# Substitutions at the interface of a nanobody and a DUF2969 protein

The target is a DUF2969 domain-containing protein from Oenococcus. Its site combines an extended N-terminal strand, a second strand region and a C-terminal helix.

Target sequence: MSNREKNYQVELVEEGTTLHVQIAGETIGDVTQKDGLYLAKNVWDNFLGDFKKQDQAVMAVISNFNLRQA

Starting nanobody: EVQLVESGGGVVQPGRSLRLSCAASGFTDSVPLMHWVRQAPGKGLEWIGNILQSGRTSYNPSLKSLVTISRDDSTNTLYLQMNSLRAEDTAIYYCARTEVELLPGGEVTVTDYWGKGTLVTVSS

Structure prediction before any mutation:
């Protein structure tokens, strides 16, 4: 079993109902507000989940990005 | 100490089903986000899907028809059910837990916990 810790500077850019999650100016995923929920997707349009809170959806986007950097 | 231990891998014939387990320990509270990922020989990591504490799942669309993720909160165990296995499903399968902490100024700390993986070989 291994673990690692990484730090990112994350920027959130709003465009309509979509919030672009960015690291170093690159969009790593999106959060879209729909039906009272926040829908998280990565840049390949993989659905990562729906969440009651925006920050939970942002966390899911970041989590998926980090796993793909391994 | 946090530990993730995958099990259930082995050699199976094409067309068969297999259920993998991930025993999680050392976590003090609810598990926020758990994933299954795999790595085929000579390939990069492929995300299979995740499961939230609520039990809600999300899947890689290319694998959605083949896999089901579930969990048992009483034993803190994550499962991956795989059906209709093919040779291309041969891979090391990992479970991973990701914790994300928001810090002031937009900084985010991400901590991944990985198991050593369990090998699945689909062969005639």
């Amino acid at each position: 079993m291994s673990n690692r810790e990484k730090n990112y500077q994350v920027e959130l850019v709003e465009e309509g109902t979509t919030l672009h999650v960015q690291i170093a100016g690159e969009t790593i995923g999106d959060v879209t507000q729909k039906d009272g929920l926040y829908l998280a997707k990565n840049v390949w349009d993989n659905f990562l989940g729906d969440f009651k809170k925006q920050d939970q959806a942002v966390m899911a986007v970041i989590s998926n990005f980090n796993l793909r950097q391994a | 100490e946090v530990q993730l231990v995958e099990s259930g891998g082995g050699v199976v014939q094409p067309g068969r089903s297999l259920r993998l387990s991930c025993a999680a320990s050392g976590f003090t509270d609810s598990v926020p986000l758990m994933h299954w990922v795999r790595q085929a020989p000579g390939k990069g990591l492929e995300w299979i899907g995740n499961i939230l504490q609520s039990g809600r799942t999300s899947y890689n669309p290319s694998l959605k028809s083949l896999v089901t993720i579930s969990r048992d909160d009483s034993t803190n165990t994550l499962y991956l059910q795989m059906n209709s296995l093919r040779a291309e499903d041969t891979a090391i399968y990992y479970c991973a837990r990701t914790e994300v902490e928001l810090l002031p100024g937009g900084e985010v700390t991400v901590t991944d916990y990985w198991g050593k993986g369990t090998l699945v070989t689909v062969s005639s």

Residues are numbered sequentially along each chain, not by an antibody scheme. All structures and outcomes here are computed, not measured.

## Round 1: V100I + P104S

Swapping in V100I + P104S is predicted to leave an equally good binder. In CDR3, isoleucine keeps valine's contact with target M59 and also reaches I62, without evident benefit. Neither residue at binder position 104 steadily meets the target. The starting design stays.

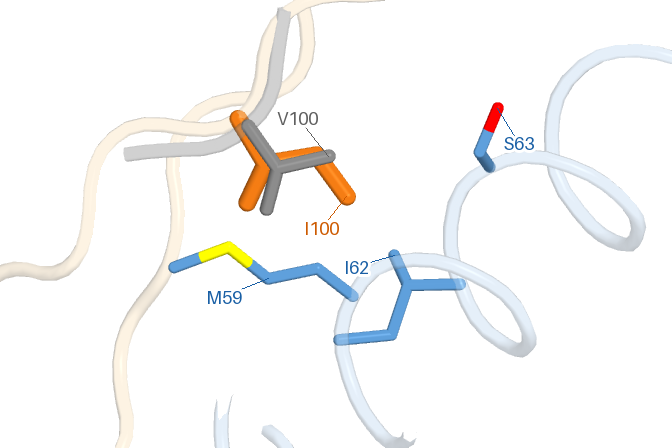
V100I near target M59, I62 and S63, with the old side chain gray, the new one orange and target residues blue. Each close-up shows one of several predicted models, with close polar atoms joined by dashes; the description keeps to bonds found in a majority of the models.

## Round 2: N50W + G106F

N50W + G106F shifts predicted binding unfavorably and is dropped. Binder N50, in CDR2, hydrogen-bonds to the backbone of target L48, while G106, in CDR3, pairs backbones with target V10. The variant cannot be placed reliably, so crowding by either aromatic ring is only a conjecture.

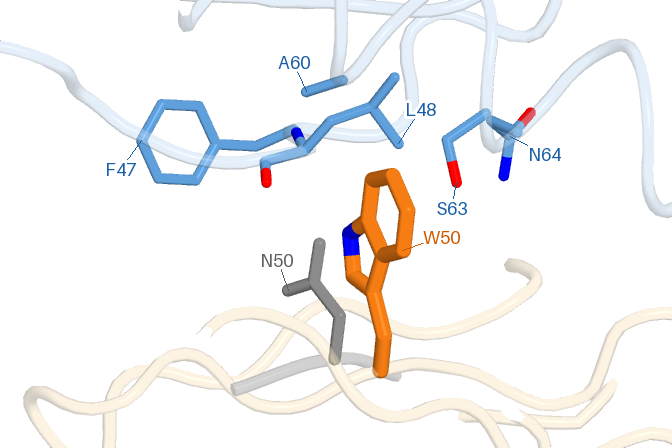
N50W near target F47, L48, A60, S63 and N64.

## Round 3: T109V

With T109V, predicted binding is unaffected. Valine preserves this CDR3 position's contact with target E5 but lacks threonine's hydroxyl and loses the hydrogen bond to N7. That bond appears dispensable, although threonine stays.

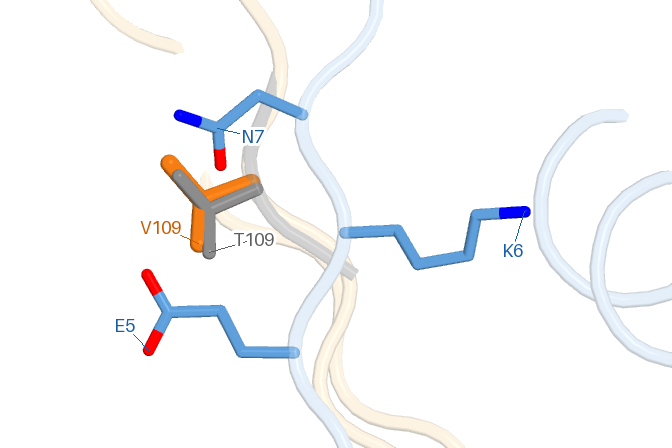
T109V beside target E5, K6 and N7.

## Round 4: L103P

The prediction for L103P is unaltered binding. Neither residue holds a lasting target contact from this CDR3 position. Binder W47 and S58 lose contact with target N46 and F47, respectively, at no apparent cost. Leucine is retained.

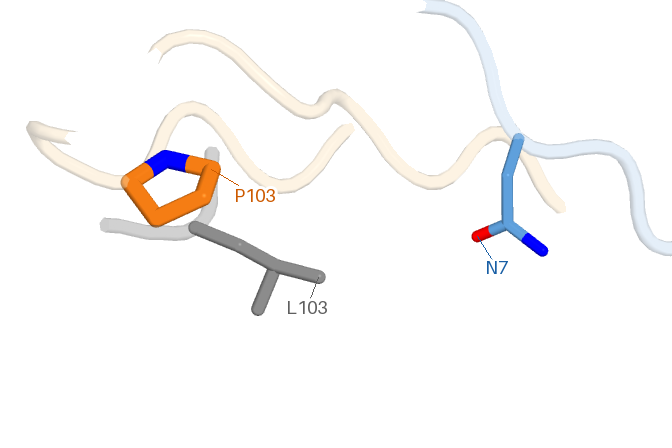
L103P with target N7.

## Round 5: S58R + Y113F

S58R + Y113F is unfavorable for modelled binding and is discarded. Beforehand, S58 in CDR2 rests against target F47, and Y113 in CDR3 against target M1 and N3. The new arrangement is too uncertain to show which substitution is responsible.

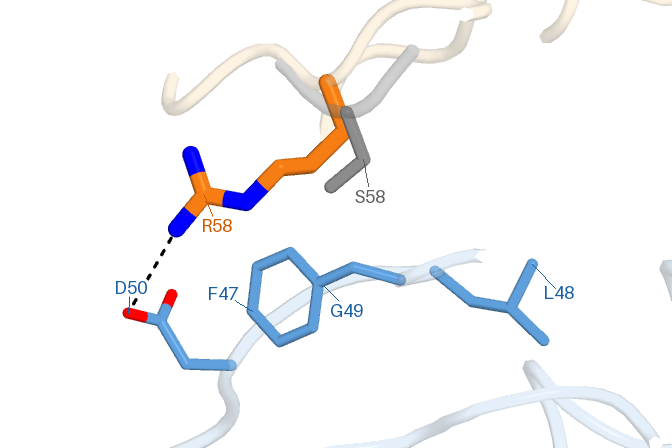
S58R beside target F47, L48, G49 and D50.

## Round 6: T111S

Introducing T111S is expected to leave binding just as strong. Threonine and serine both merely graze target N3, R4 and E5, so the methyl group at this CDR3 position seems to contribute little. The substitution is not adopted.

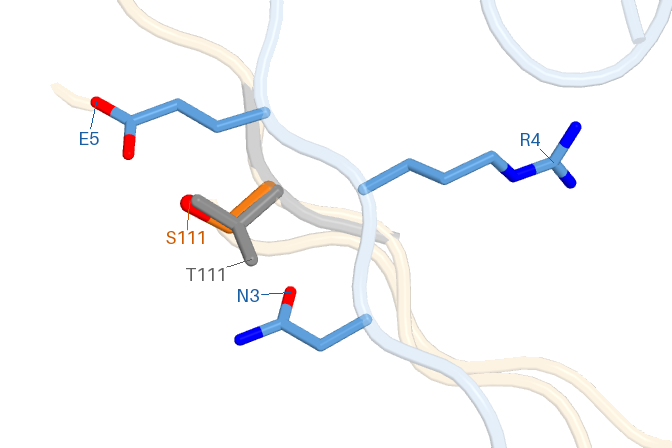
T111S near target N3, R4 and E5.

## Round 7: G105N

G105N leaves predicted binding where it was. This CDR3 residue hydrogen-bonds to target Q9 through its backbone, which asparagine also provides. Binder R56 gains a bond to the backbone of target D50, while contacts with target N46 and M59 are lost elsewhere. Glycine stays.

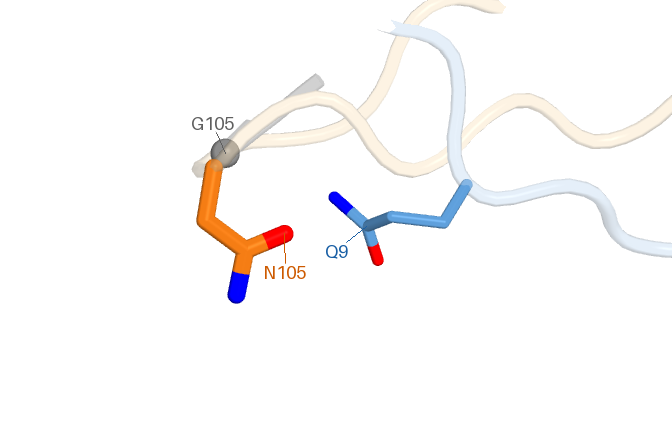
G105N beside target Q9.

## Round 8: V100Y + E107Q

For V100Y + E107Q, computed binding is unchanged. Tyrosine meets target M59 as valine does, and glutamine settles against Q9, where glutamate only skims N7, Y8 and Q9. Extra bulk and a lost charge in CDR3 together bring no advantage, and the starting design remains.

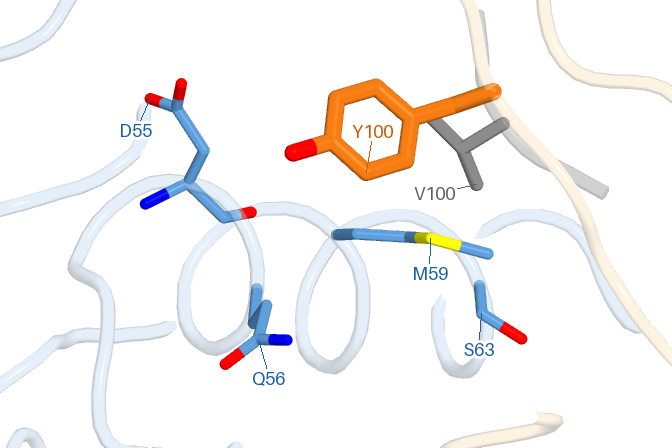
V100Y among target D55, Q56, M59 and S63.

## Round 9: V110Y + T111S

The prediction for V110Y + T111S is improved binding. Binder position 110 keeps its backbone pairing with target K6 and its contact with N66, but now leans on K6 instead of Y8. Binder V108 picks up target Y8, and D112 gains a bond to the backbone of target R4, although H35 loses its bond to target S63.

Binder S111 remains peripheral, and T111S alone is neutral in round 6. Tyrosine therefore probably supplies the gain, perhaps by filling more space between the target's strand and helix. Both substitutions are carried forward.

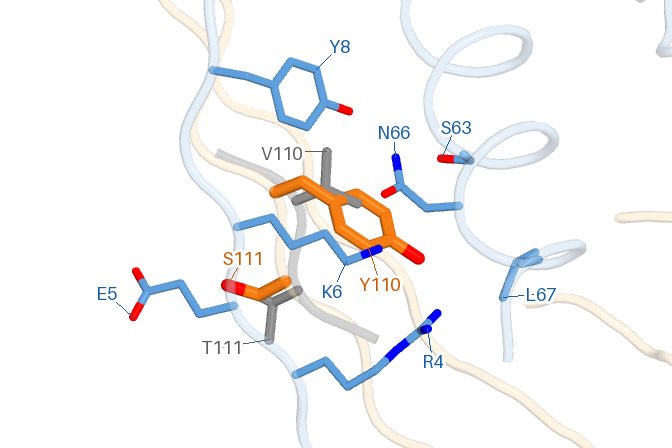
V110Y + T111S with target R4, E5, K6, Y8 and N66.

## Round 10: G105S

G105S is neutral for predicted binding and is not kept. The backbone hydrogen bond to target Q9 survives, as it does with asparagine, suggesting that this binder position works through its main chain.

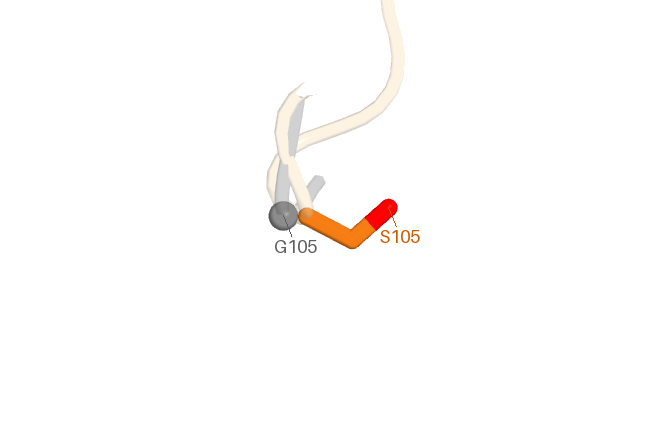
G105S, with no target residue near enough to be drawn.

## Round 11: H35W

Swapping in H35W is predicted to make a stronger binder. In the best design so far, this CDR1 histidine contacts only target L67, whereas tryptophan spans S63, N64 and L67. Its broader ring plausibly covers the helix more fully. Binder Y110 also reaches target S63, and W47 regains target N46. H35W is carried forward.

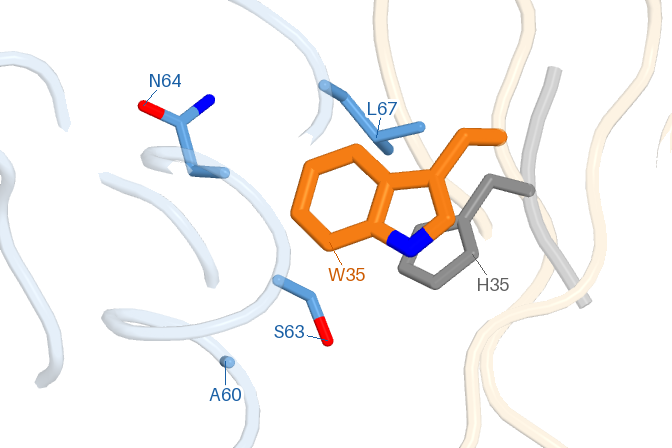
H35W against target A60, S63, N64 and L67.

## Round 12: S111R

S111R, placed in the best design so far, produces a large favorable shift in predicted binding. Serine hardly reaches target R4 and E5, but the long, positive arginine lies along E5 and forms a salt bridge with it, the likely source of the gain. Binder framework residues L45, Y94 and W114 also gather around target M1, while W114 loses its backbone bond to target S2. S111R is kept.

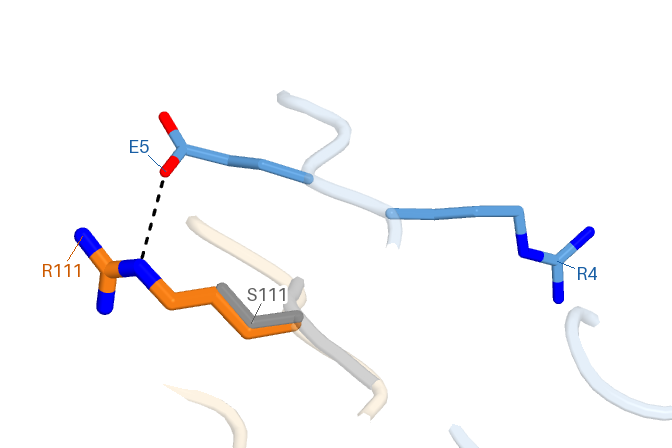
S111R beside target R4 and E5.

## Round 13: S58G

With S58G, modelled binding is unaffected. Binder S58 now contacts target F47 and L48 and hydrogen-bonds to the backbone of G49, whereas glycine only brushes F47. These serine interactions seem to add little overall, but serine stays.

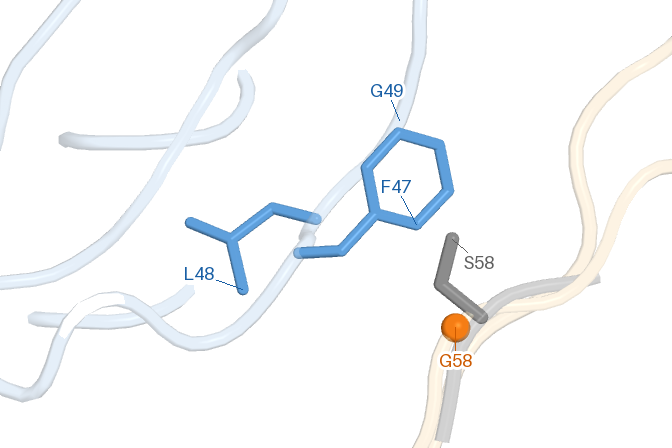
S58G near target F47, L48 and G49.

## Round 14: S58V + Y110I

The prediction for S58V + Y110I is severely impaired binding, and the pair is rejected. Valine still meets target F47 and L48 but loses the bond to G49. Isoleucine keeps the backbone pairing with target K6 but trades packing against K6 and S63 for Y8. Since glycine gives up the G49 bond harmlessly, the missing tyrosine ring or valine's branching is a likelier cause; this round cannot separate them.

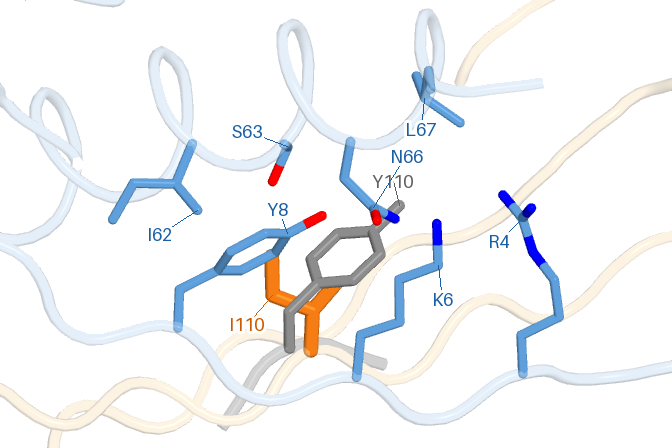
Y110I among target K6, Y8, I62, S63 and N66.

## Round 15: D112M

D112M is strongly unfavorable for predicted binding. The CDR3 aspartate forms a salt bridge with target R4 and hydrogen-bonds to its backbone. Methionine retains only the main-chain pairing with R4 and rests against target L67, while binder L45 and Y94 release target M1. A hydrophobic contact apparently cannot replace the charge pair, and aspartate stays.

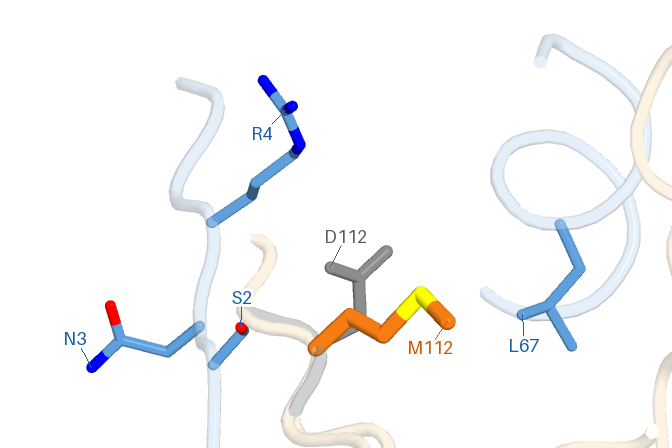
D112M near target S2, N3, R4 and L67.

## Round 16: V108Y + Y110E

Introducing V108Y + Y110E is expected to leave a much weaker binder. Both CDR3 positions keep their backbone bonds, but Y108 loses valine's packing against target Y8. E110 hydrogen-bonds to target N66 while giving up packing against K6, I62 and S63. A charge may suit this partly hydrophobic surface poorly, though bulk at 108 could also contribute. Neither substitution is kept.

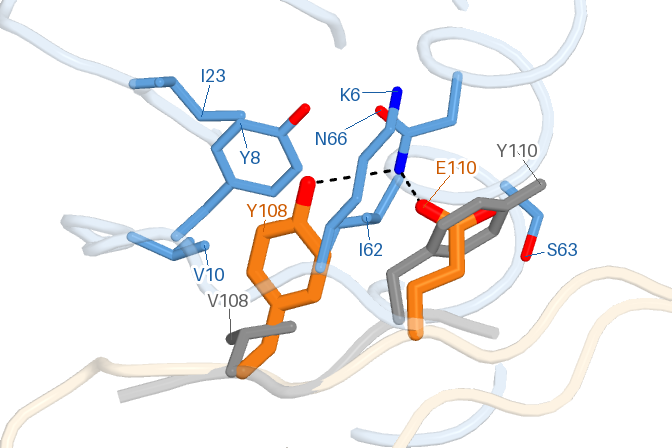
V108Y + Y110E among target K6, Y8, V10, I62, S63 and N66.

## Round 17: R56K + S58T

R56K + S58T shifts computed binding unfavorably and is set aside. In CDR2, lysine preserves the salt bridge to target D50 but loses arginine's packing against it. Threonine touches target F47, L48 and G49 without serine's hydrogen bond. Either the missing flat guanidinium group or the added branch could explain the decline.

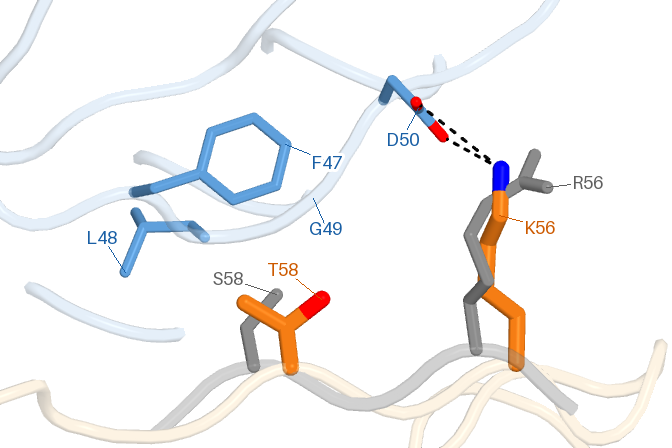
R56K + S58T beside target F47, L48, G49 and D50.

## Round 18: R111A

For R111A, predicted binding is far poorer. Alanine scarcely reaches target R4 and E5, so the salt bridge disappears, and binder V37 and L45 also lose target contacts. This supports the inference from round 12 that reach and positive charge matter here. Arginine is retained.

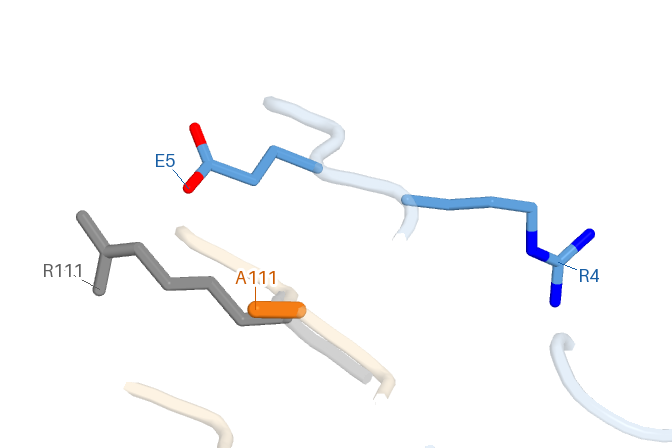
R111A near target R4 and E5.

## H35W + V110Y + T111R

The overall best design carries H35W + V110Y + T111R, with position 111 changed by way of serine. It is predicted to bind far better than the starting nanobody, and its interface is modelled with confidence.

Final sequence: EVQLVESGGGVVQPGRSLRLSCAASGFTDSVPLMWWVRQAPGKGLEWIGNILQSGRTSYNPSLKSLVTISRDDSTNTLYLQMNSLRAEDTAIYYCARTEVELLPGGEVTYRDYWGKGTLVTVSS

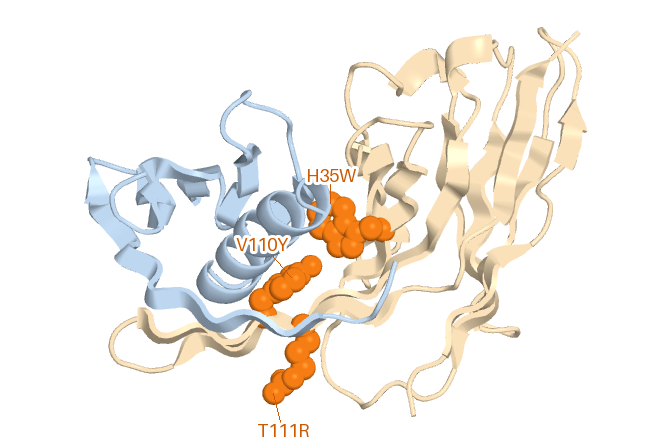
The final complex, with the target pale blue, the binder pale orange and the side chains of H35W + V110Y + T111R as orange spheres.

The predictions favor a CDR3 that pairs with the target's N-terminal strand through the backbones of binder positions 106, 108, 110 and 112, and that complements its charges. Arginine at 111 meets target E5, and aspartate at 112 meets target R4. Against the helix, they favor broad aromatic side chains, tryptophan at binder position 35 and probably tyrosine at 110. Binder V108, R56 and a small residue at 58 are prudent to retain, although the evidence against alternatives comes from paired substitutions.

The substitutions tried at binder positions 100, 103, 104, 105, 107 and 109 make little predicted difference. The predictions argue most clearly against breaking either CDR3 salt bridge and, more tentatively, against replacing the ring at 110, enlarging position 58 or placing bulky aromatics at 50 and 106 together.